The target is TrbM, a conjugal transfer protein from Morganellaceae, or possibly one domain of it.

Target sequence: MNRLLFTLFTMLTGLSFYASAEDELTGDTKLACEAILCLSTNTRPTECAPSIRKFFSIHASKPWKTIQERKKFLSLCPSSKDKGMPEYKDLLANNAEKCSPDELNRYLFERKTRRVNNKQVFYYRISNKLPSYCDVFYNHEYNDSKPRYVGSDEWIESYLWENNKGQYGHWK

Starting design, a 67-residue minibinder: MSRRRRFLRKFIDLYMENFPRDDSERDLFEELLEEIDNDDDDDDDDDDDDDYIRRLLQIFRLGAEEQ

Predicted structure:
Amino acid sequence: MNRLLFTLFTMLTGLSFYASAEDELTGDTKLACEAILCLSTNTRPTECAPSIRKFFSIHASKPWKTIQERKKFLSLCPSSKDKGMPEYKDLLANNAEKCSPDELNRYLFERKTRRVNNKQVFYYRISNKLPSYCDVFYNHEYNDSKPRYVGSDEWIESYLWENNKGQYGHWK
Amino acid sequence: MSRRRRFLRKFIDLYMENFPRDDSERDLFEELLEEIDNDDDDDDDDDDDDDYIRRLLQIFRLGAEEQ
Repeated sequence: MNRLLFTLFTMLTGLSFYASAEDELTGDTKLACEAILCLSTNTRPTECAPSIRKFFSIHASKPWKTIQERKKFLSLCPSSKDKGMPEYKDLLANNAEKCSPDELNRYLFERKTRRVNNKQVFYYRISNKLPSYCDVFYNHEYNDSKPRYVGSDEWIESYLWENNKGQYGHWK
Repeated sequence: MSRRRRFLRKFIDLYMENFPRDDSERDLFEELLEEIDNDDDDDDDDDDDDDYIRRLLQIFRLGAEEQ
């Protein structure tokens, strides 16, 4: 009984979102304004889901075109009274995805090798050092979504890494 | 505290620029800011951060629905 009600609520929310995407510039303006806030926090209530989905659903043929289209989407939310907000929208479009914990864990993945007992051994880790463009983004006064590094940045043999299922240092 | 207030004020100003309809919505936003100012030390409870974001979005959506 509760599962059916939960499923219907989710479906109705999803259907409303799709209908809005087909037809309403005002609907996209609302989503853009919500996205600017929701992308700026790491605690995202369920009310954030439609705007977050809309932003990350934007994909173009080239990465730089994706950034341009995302910036165009965020620019649907007027910000004429705050000269800092246009810069911040640009930071969101450039960095919200690539500075996310999942992308940091992929991008900051490192490998090295050493010779041990005449055999080549591979070691893995995820770096605990943010790229400088992520530091600029997360330290911005309009941003409150900075991730945490959990665990140690210790190098781990590739065999142990592959069998450790996330017991290594990582961003979250 | 002043960082959180400045953060919220920025987004309240953004939202008021987009969908301002009446003074009651402004009063709701200002009431939220007063609650943040009176809240001394909730930093040990992560659920409070979720709450003020949710409340901000709910107030914004009231204005957007009054078309």

The site comprises a target helix carrying Lys30, Cys33, Glu34, Leu37 and Ser40, the stretch from Thr41 to Glu47, and loops around Pro78 and Tyr142. The binder faces it with helices 1 and 3. All structures and binding changes here are computed, and none is measured in the lab. Each trial makes substitutions in the parent sequence, the best binder so far, and is compared with it.

## Trial 1

Q: What does Phe11Leu do in helix 1?

A: The predicted effect is strongly negative. Phe11 rests against the target's Ile36 and Leu37, whereas the leucine variant cannot be placed reliably. A smaller hydrophobic side chain apparently cannot replace the ring.

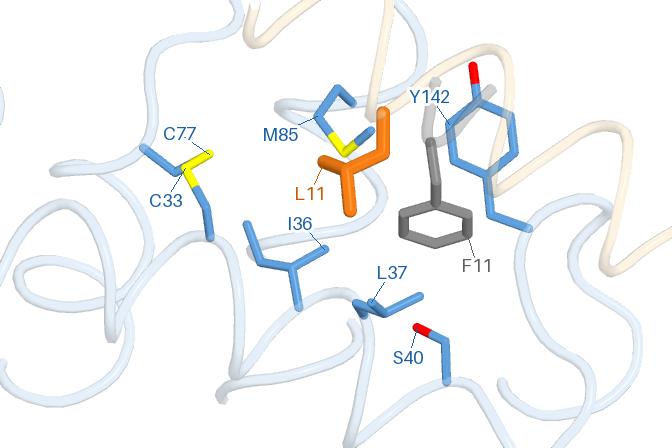
Phe11Leu near target Ile36 and Leu37, with the old side chain gray, the new one orange and target residues blue. These views use one predicted model apiece and draw its polar contacts as dashes; the description keeps to bonds found in a majority of the models.

## Trial 2

Q: How does Asp49Gln fare in helix 3?

A: Its predicted effect is positive, so it enters the parent sequence. Asp49 only grazes the target's Thr43, while the longer, neutral glutamine settles against it. The binder's Asp46 and Asp50 also gain contact with target Thr43 and Pro45, respectively.

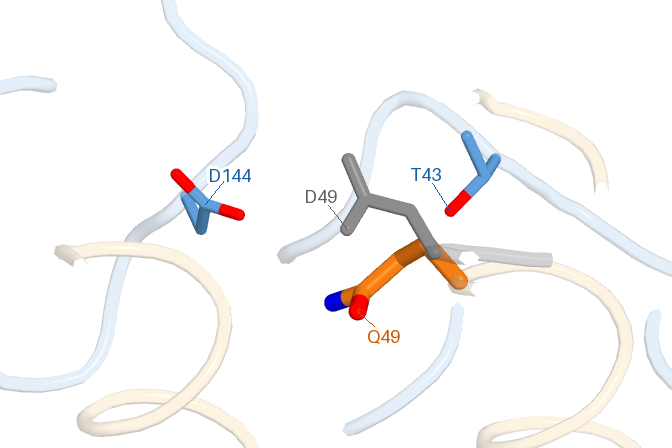
Asp49Gln near target Thr43 and Asp144.

## Trial 3

Q: What follows from Phe60Asn in helix 3?

A: The predicted effect is negative. Phe60 covers the target's Leu25, Lys30, Cys33 and Glu34, but asparagine just brushes Lys30 and Glu34. The small amide probably leaves this surface exposed.

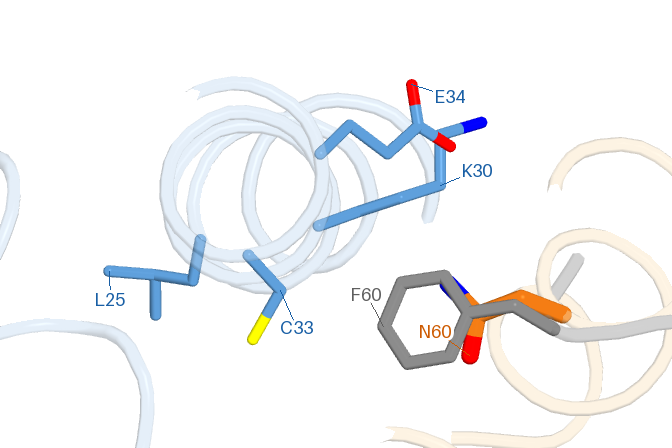
Phe60Asn near target Leu25, Lys30, Cys33 and Glu34.

## Trial 4

Q: What about Phe11Tyr + Glu17Lys in helix 1, with Arg21Pro in the following loop?

A: Together they have a positive predicted effect, and all are carried forward. Tyr11 keeps the ring against the target's Ile36, Leu37 and Tyr142, adding hydrogen bonds to Ser40 and the Tyr142 backbone. Position 17 hardly meets target Lys81 before or after, and Pro21 gives up arginine's contact with target Leu25. The new hydrogen bonds may help, but no substitution can be credited alone.

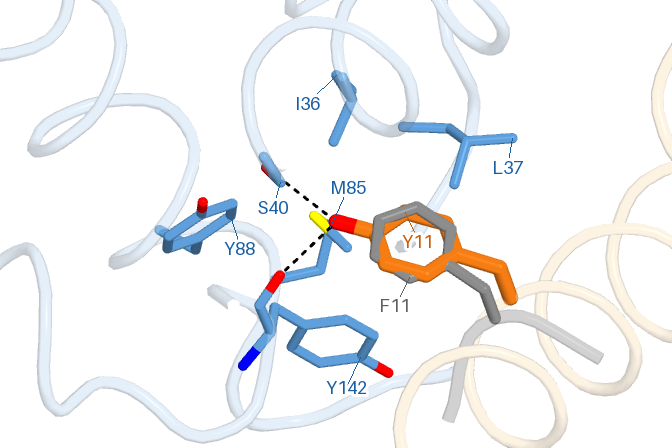
Phe11Tyr near target Ile36, Leu37, Ser40 and Tyr142.

## Trial 5

Q: What happens with Tyr15Ser in helix 1?

A: The predicted effect is sharply negative. Tyr15 lies against the target's Cys33 and Leu37 and hydrogen-bonds to the Cys33 backbone. Serine makes no lasting contact, presumably because its hydroxyl cannot reach that far.

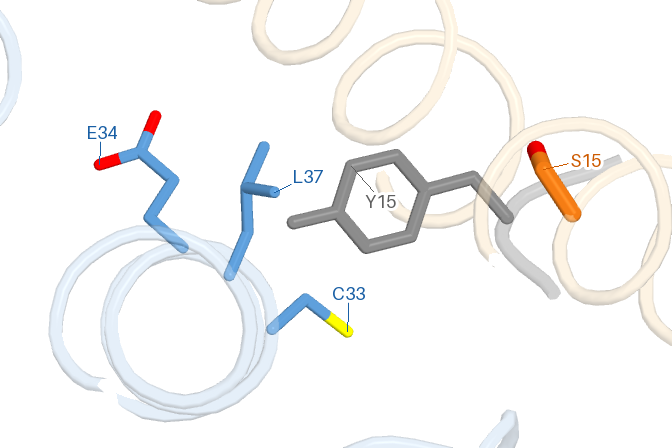
Tyr15Ser near target Cys33, Glu34 and Leu37.

## Trial 6

Q: And Tyr15Arg at the same position?

A: Here too, the predicted effect is strongly negative. Arginine is long, yet it retains none of tyrosine's hold on target Cys33 and Leu37. A flexible, charged side chain seems ill suited to this largely nonpolar patch.

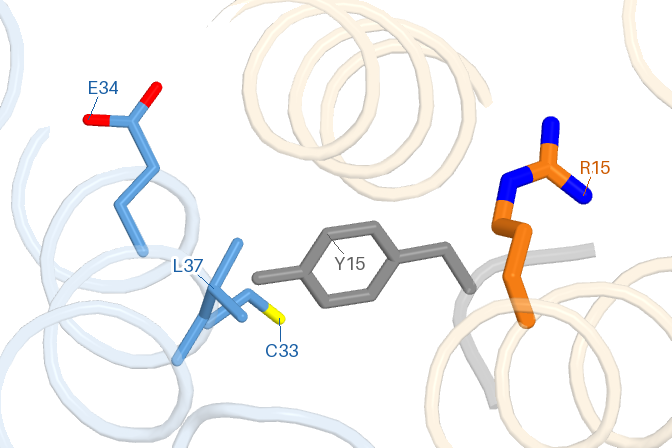
Tyr15Arg near target Cys33, Glu34 and Leu37.

## Trial 7

Q: What does Tyr11Met do in helix 1?

A: It has a large negative predicted effect, and no dependable binding arrangement emerges. Methionine lacks both the ring that meets target Ile36, Leu37 and Tyr142 and the hydrogen-bonding hydroxyl. Taken with the leucine result, this suggests position 11 needs an aromatic residue.

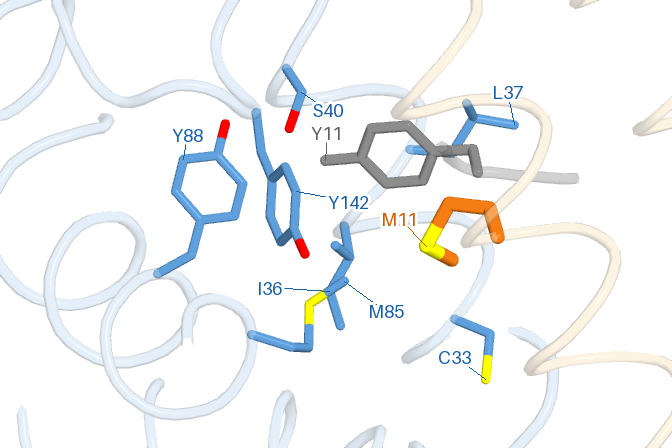
Tyr11Met near target Ile36, Leu37, Ser40 and Tyr142.

## Trial 8

Q: How does Arg3Leu + Asn18Asp + Arg54Gln fare, spanning helices 1 and 3?

A: The predicted effect is strongly negative, with the binder's placement left uncertain. In the parent sequence, Arg3 forms a salt bridge with target Asp144 and hydrogen-bonds to the backbone of His140 and Asn143, which leucine's side chain cannot do. Asn18 meets target Pro78, and Arg54 meets target Pro45 and Glu47. Each substitution makes an acidic binder more negative, but their contributions cannot be separated.

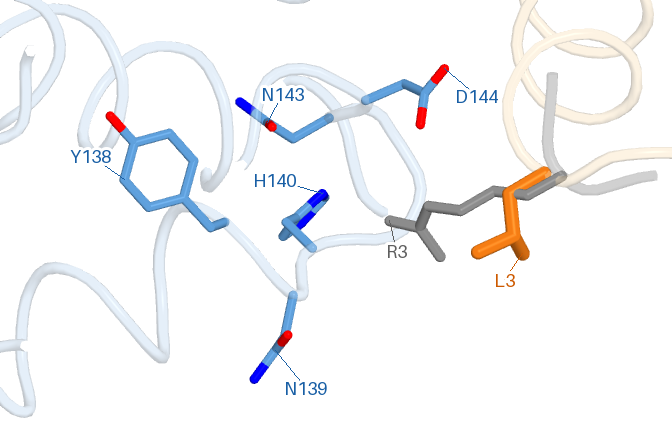
Arg3Leu, with the variant overlaid on the earlier design's pose, near target His140, Asn143 and Asp144.

## Trial 9

Q: What comes of Tyr15Met in helix 1?

A: The predicted effect is negative, though milder than with serine or arginine. Methionine still touches target Cys33 but loses Leu37 and the backbone hydrogen bond. Its nonpolar chain probably replaces part of the ring's contribution.

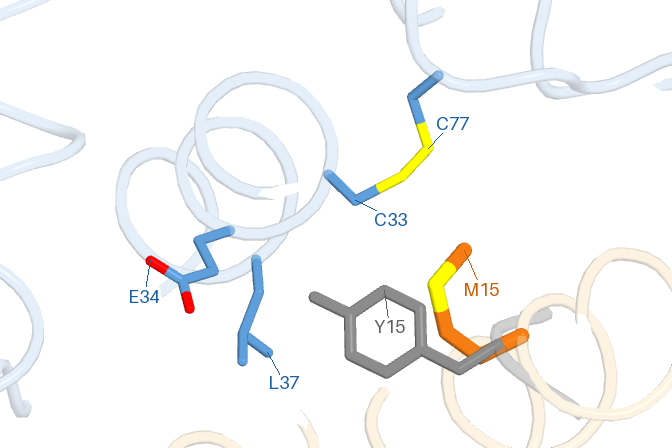
Tyr15Met near target Cys33, Glu34 and Leu37.

## Trial 10

Q: What about Tyr15Ile in helix 1, with Gln49Thr + Ile53Ser in helix 3?

A: The combined predicted effect is strongly negative. Ile15 touches target Cys33 without tyrosine's hydrogen bond or its Leu37 contact, and Thr49 lets go of target Thr43. Ile53 sits against target Thr41 and Pro45, whereas serine only skims Leu37 and Pro45. The binder also shifts, and no single substitution can be blamed.

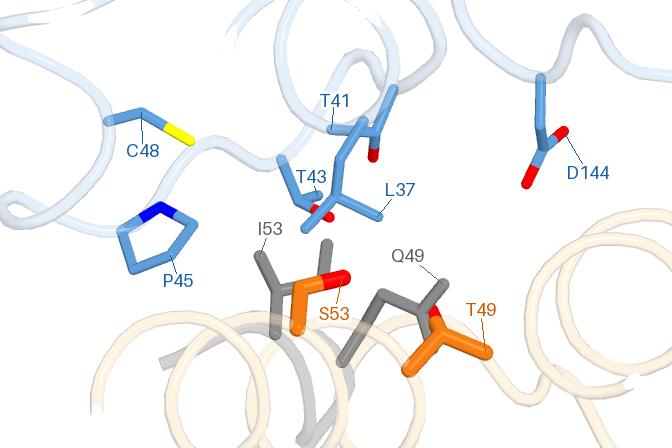
Gln49Thr + Ile53Ser near target Leu37, Thr41, Thr43 and Pro45.

## Trial 11

Q: What does Leu57Met do in helix 3?

A: Its predicted effect is large and negative. Methionine keeps leucine's contacts with target Glu34 and Glu47 but trades Leu37 for Cys38. The binder moves, and its Arg3 loses the bonds to target His140, Asn143 and Asp144. Leucine's branched shape may help seat the whole binder.

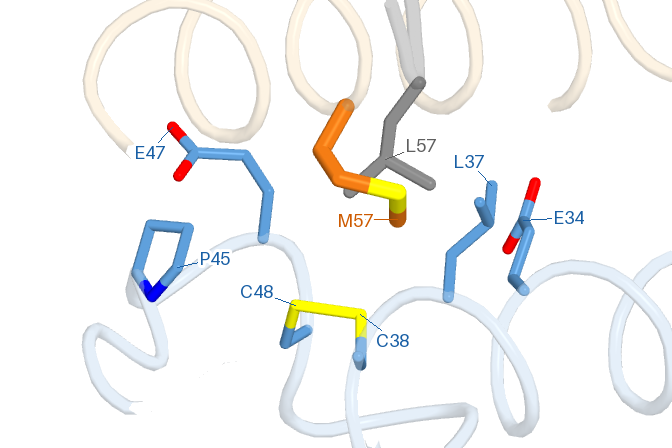
Leu57Met near target Glu34, Leu37, Cys38 and Glu47.

## Trial 12

Q: How does Gln49Leu fare in helix 3?

A: The predicted effect is strongly negative. Glutamine's contact with target Thr43 gives way to glancing ones with Thr41, Thr43 and Asp144. This polar edge may prefer a long, neutral amide, although the contacts hardly explain so large a drop.

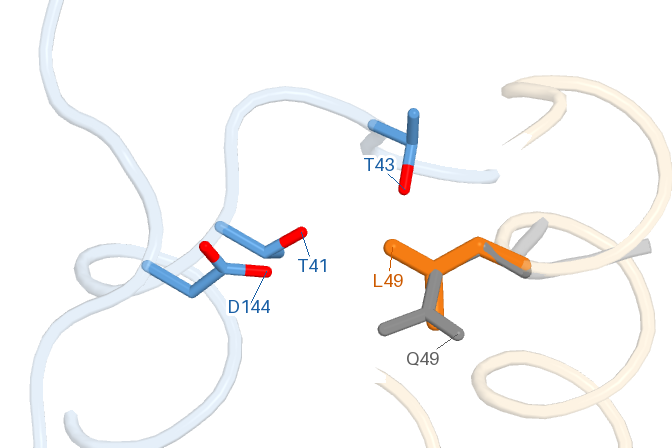
Gln49Leu near target Thr41, Thr43 and Asp144.

## Trial 13

Q: What follows from Phe60Tyr in helix 3?

A: A strongly negative effect is predicted. Tyrosine stays against target Cys33 and Glu34 but loses Lys30, including a hydrogen bond from the binder's backbone. There may be no comfortable place for the added hydroxyl.

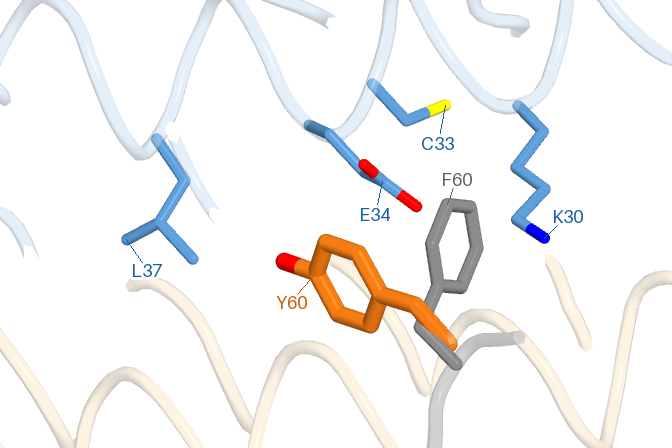
Phe60Tyr near target Lys30, Cys33 and Glu34.

## Trial 14

Q: What happens with Asp50Arg in helix 3?

A: The predicted effect is positive, and Arg50 joins the parent sequence. Aspartate meets only target Pro45, while arginine extends along Thr43, Arg44 and Pro45. The binder's Ile53 also regains target Leu37. No salt bridge appears, so greater reach is a plausible explanation.

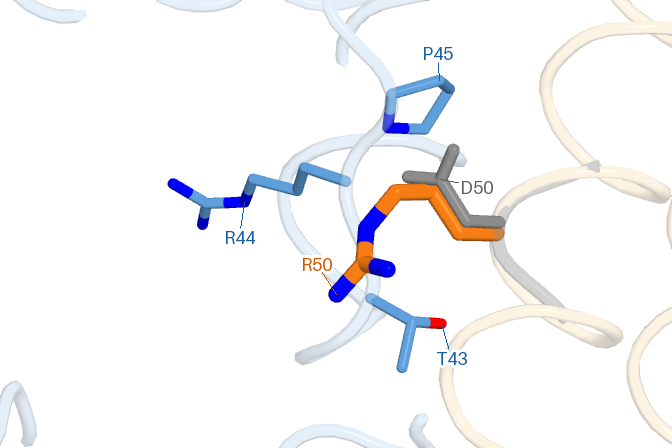
Asp50Arg near target Thr43, Arg44 and Pro45.

## Trial 15

Q: What does Lys10Arg do in helix 1?

A: The predicted effect is essentially neutral, and Lys10 stays. Both residues lie against target Glu141 and Tyr142 and form a salt bridge with Glu141. Arginine's extra hydrogen bond to the Glu141 backbone brings no evident benefit.

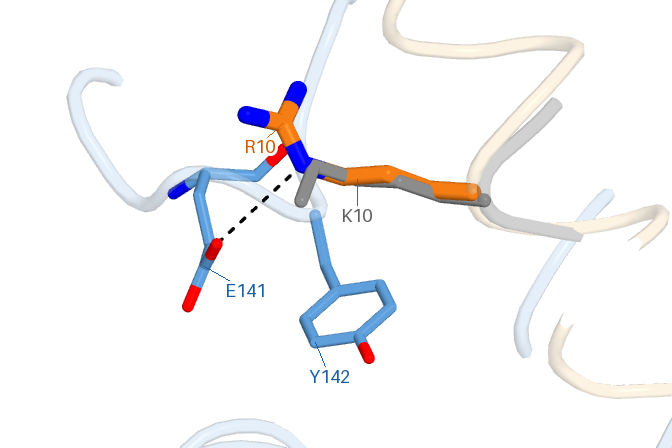
Lys10Arg near target Glu141 and Tyr142.

## Trial 16

Q: How does Phe60Tyr fare with Arg50 in place?

A: Again the predicted effect is strongly negative. This time tyrosine keeps contact with target Lys30 and Glu34 but loses Cys33 and the backbone hydrogen bond. The binder's Tyr15 also stops resting against target Cys33, suggesting that the hydroxyl disturbs neighbouring contacts.

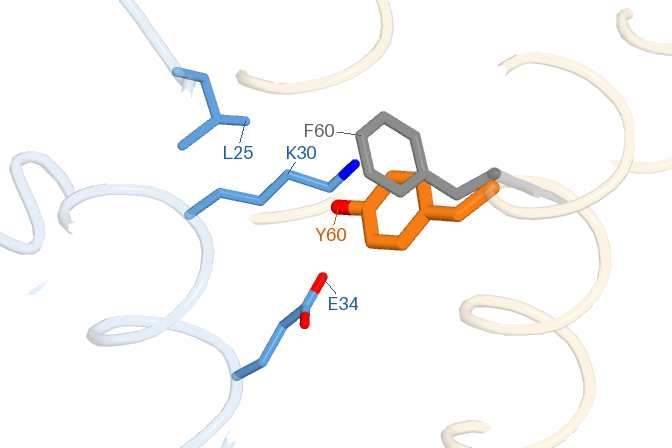
Phe60Tyr, with the old binder overlaid on the new pose, near target Leu25, Lys30 and Glu34.

## What the target wants

The best design comes from trial 14 and carries Phe11Tyr + Glu17Lys + Arg21Pro + Asp49Gln + Asp50Arg. It is predicted to bind far better than the starting design, with a confidently modelled interface.

Final sequence: MSRRRRFLRKYIDLYMKNFPPDDSERDLFEELLEEIDNDDDDDDDDDDQRDYIRRLLQIFRLGAEEQ

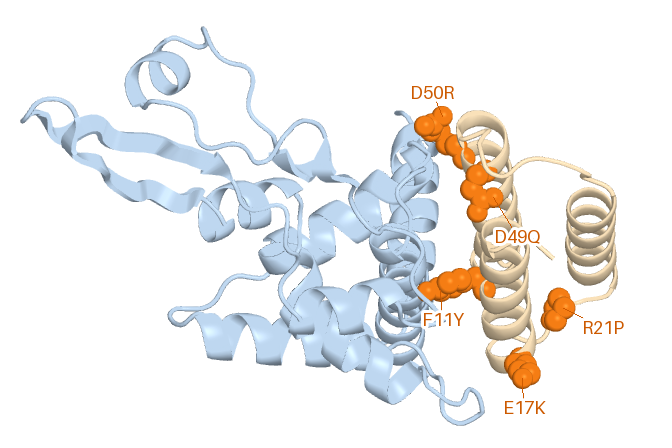
The final complex, with the target pale blue, the binder pale orange and side chains that differ from the start as orange spheres.

The predictions favor aromatic residues along the target's Lys30 to Ser40 helix: a ring at binder position 11, tyrosine at 15 and phenylalanine at 60. Leucine is preferred to methionine at 57. The binder's Phe7, Ile53 and Leu56 also cover target Leu37, though none is tested alone.

At the edges, the predictions favor long polar side chains, with glutamine at 49 and arginine at 50 beside target Thr43 to Pro45. Lysine and arginine serve about equally at 10, opposite target Glu141. The binder's Arg3 and Arg61 form modelled salt bridges with target Asp144 and Glu34, respectively, although their individual worth is untested.

The predictions argue against removing the ring at 11, 15 or 60, adding a hydroxyl at 60, placing leucine at 49, or leaving aspartate at 49 or 50.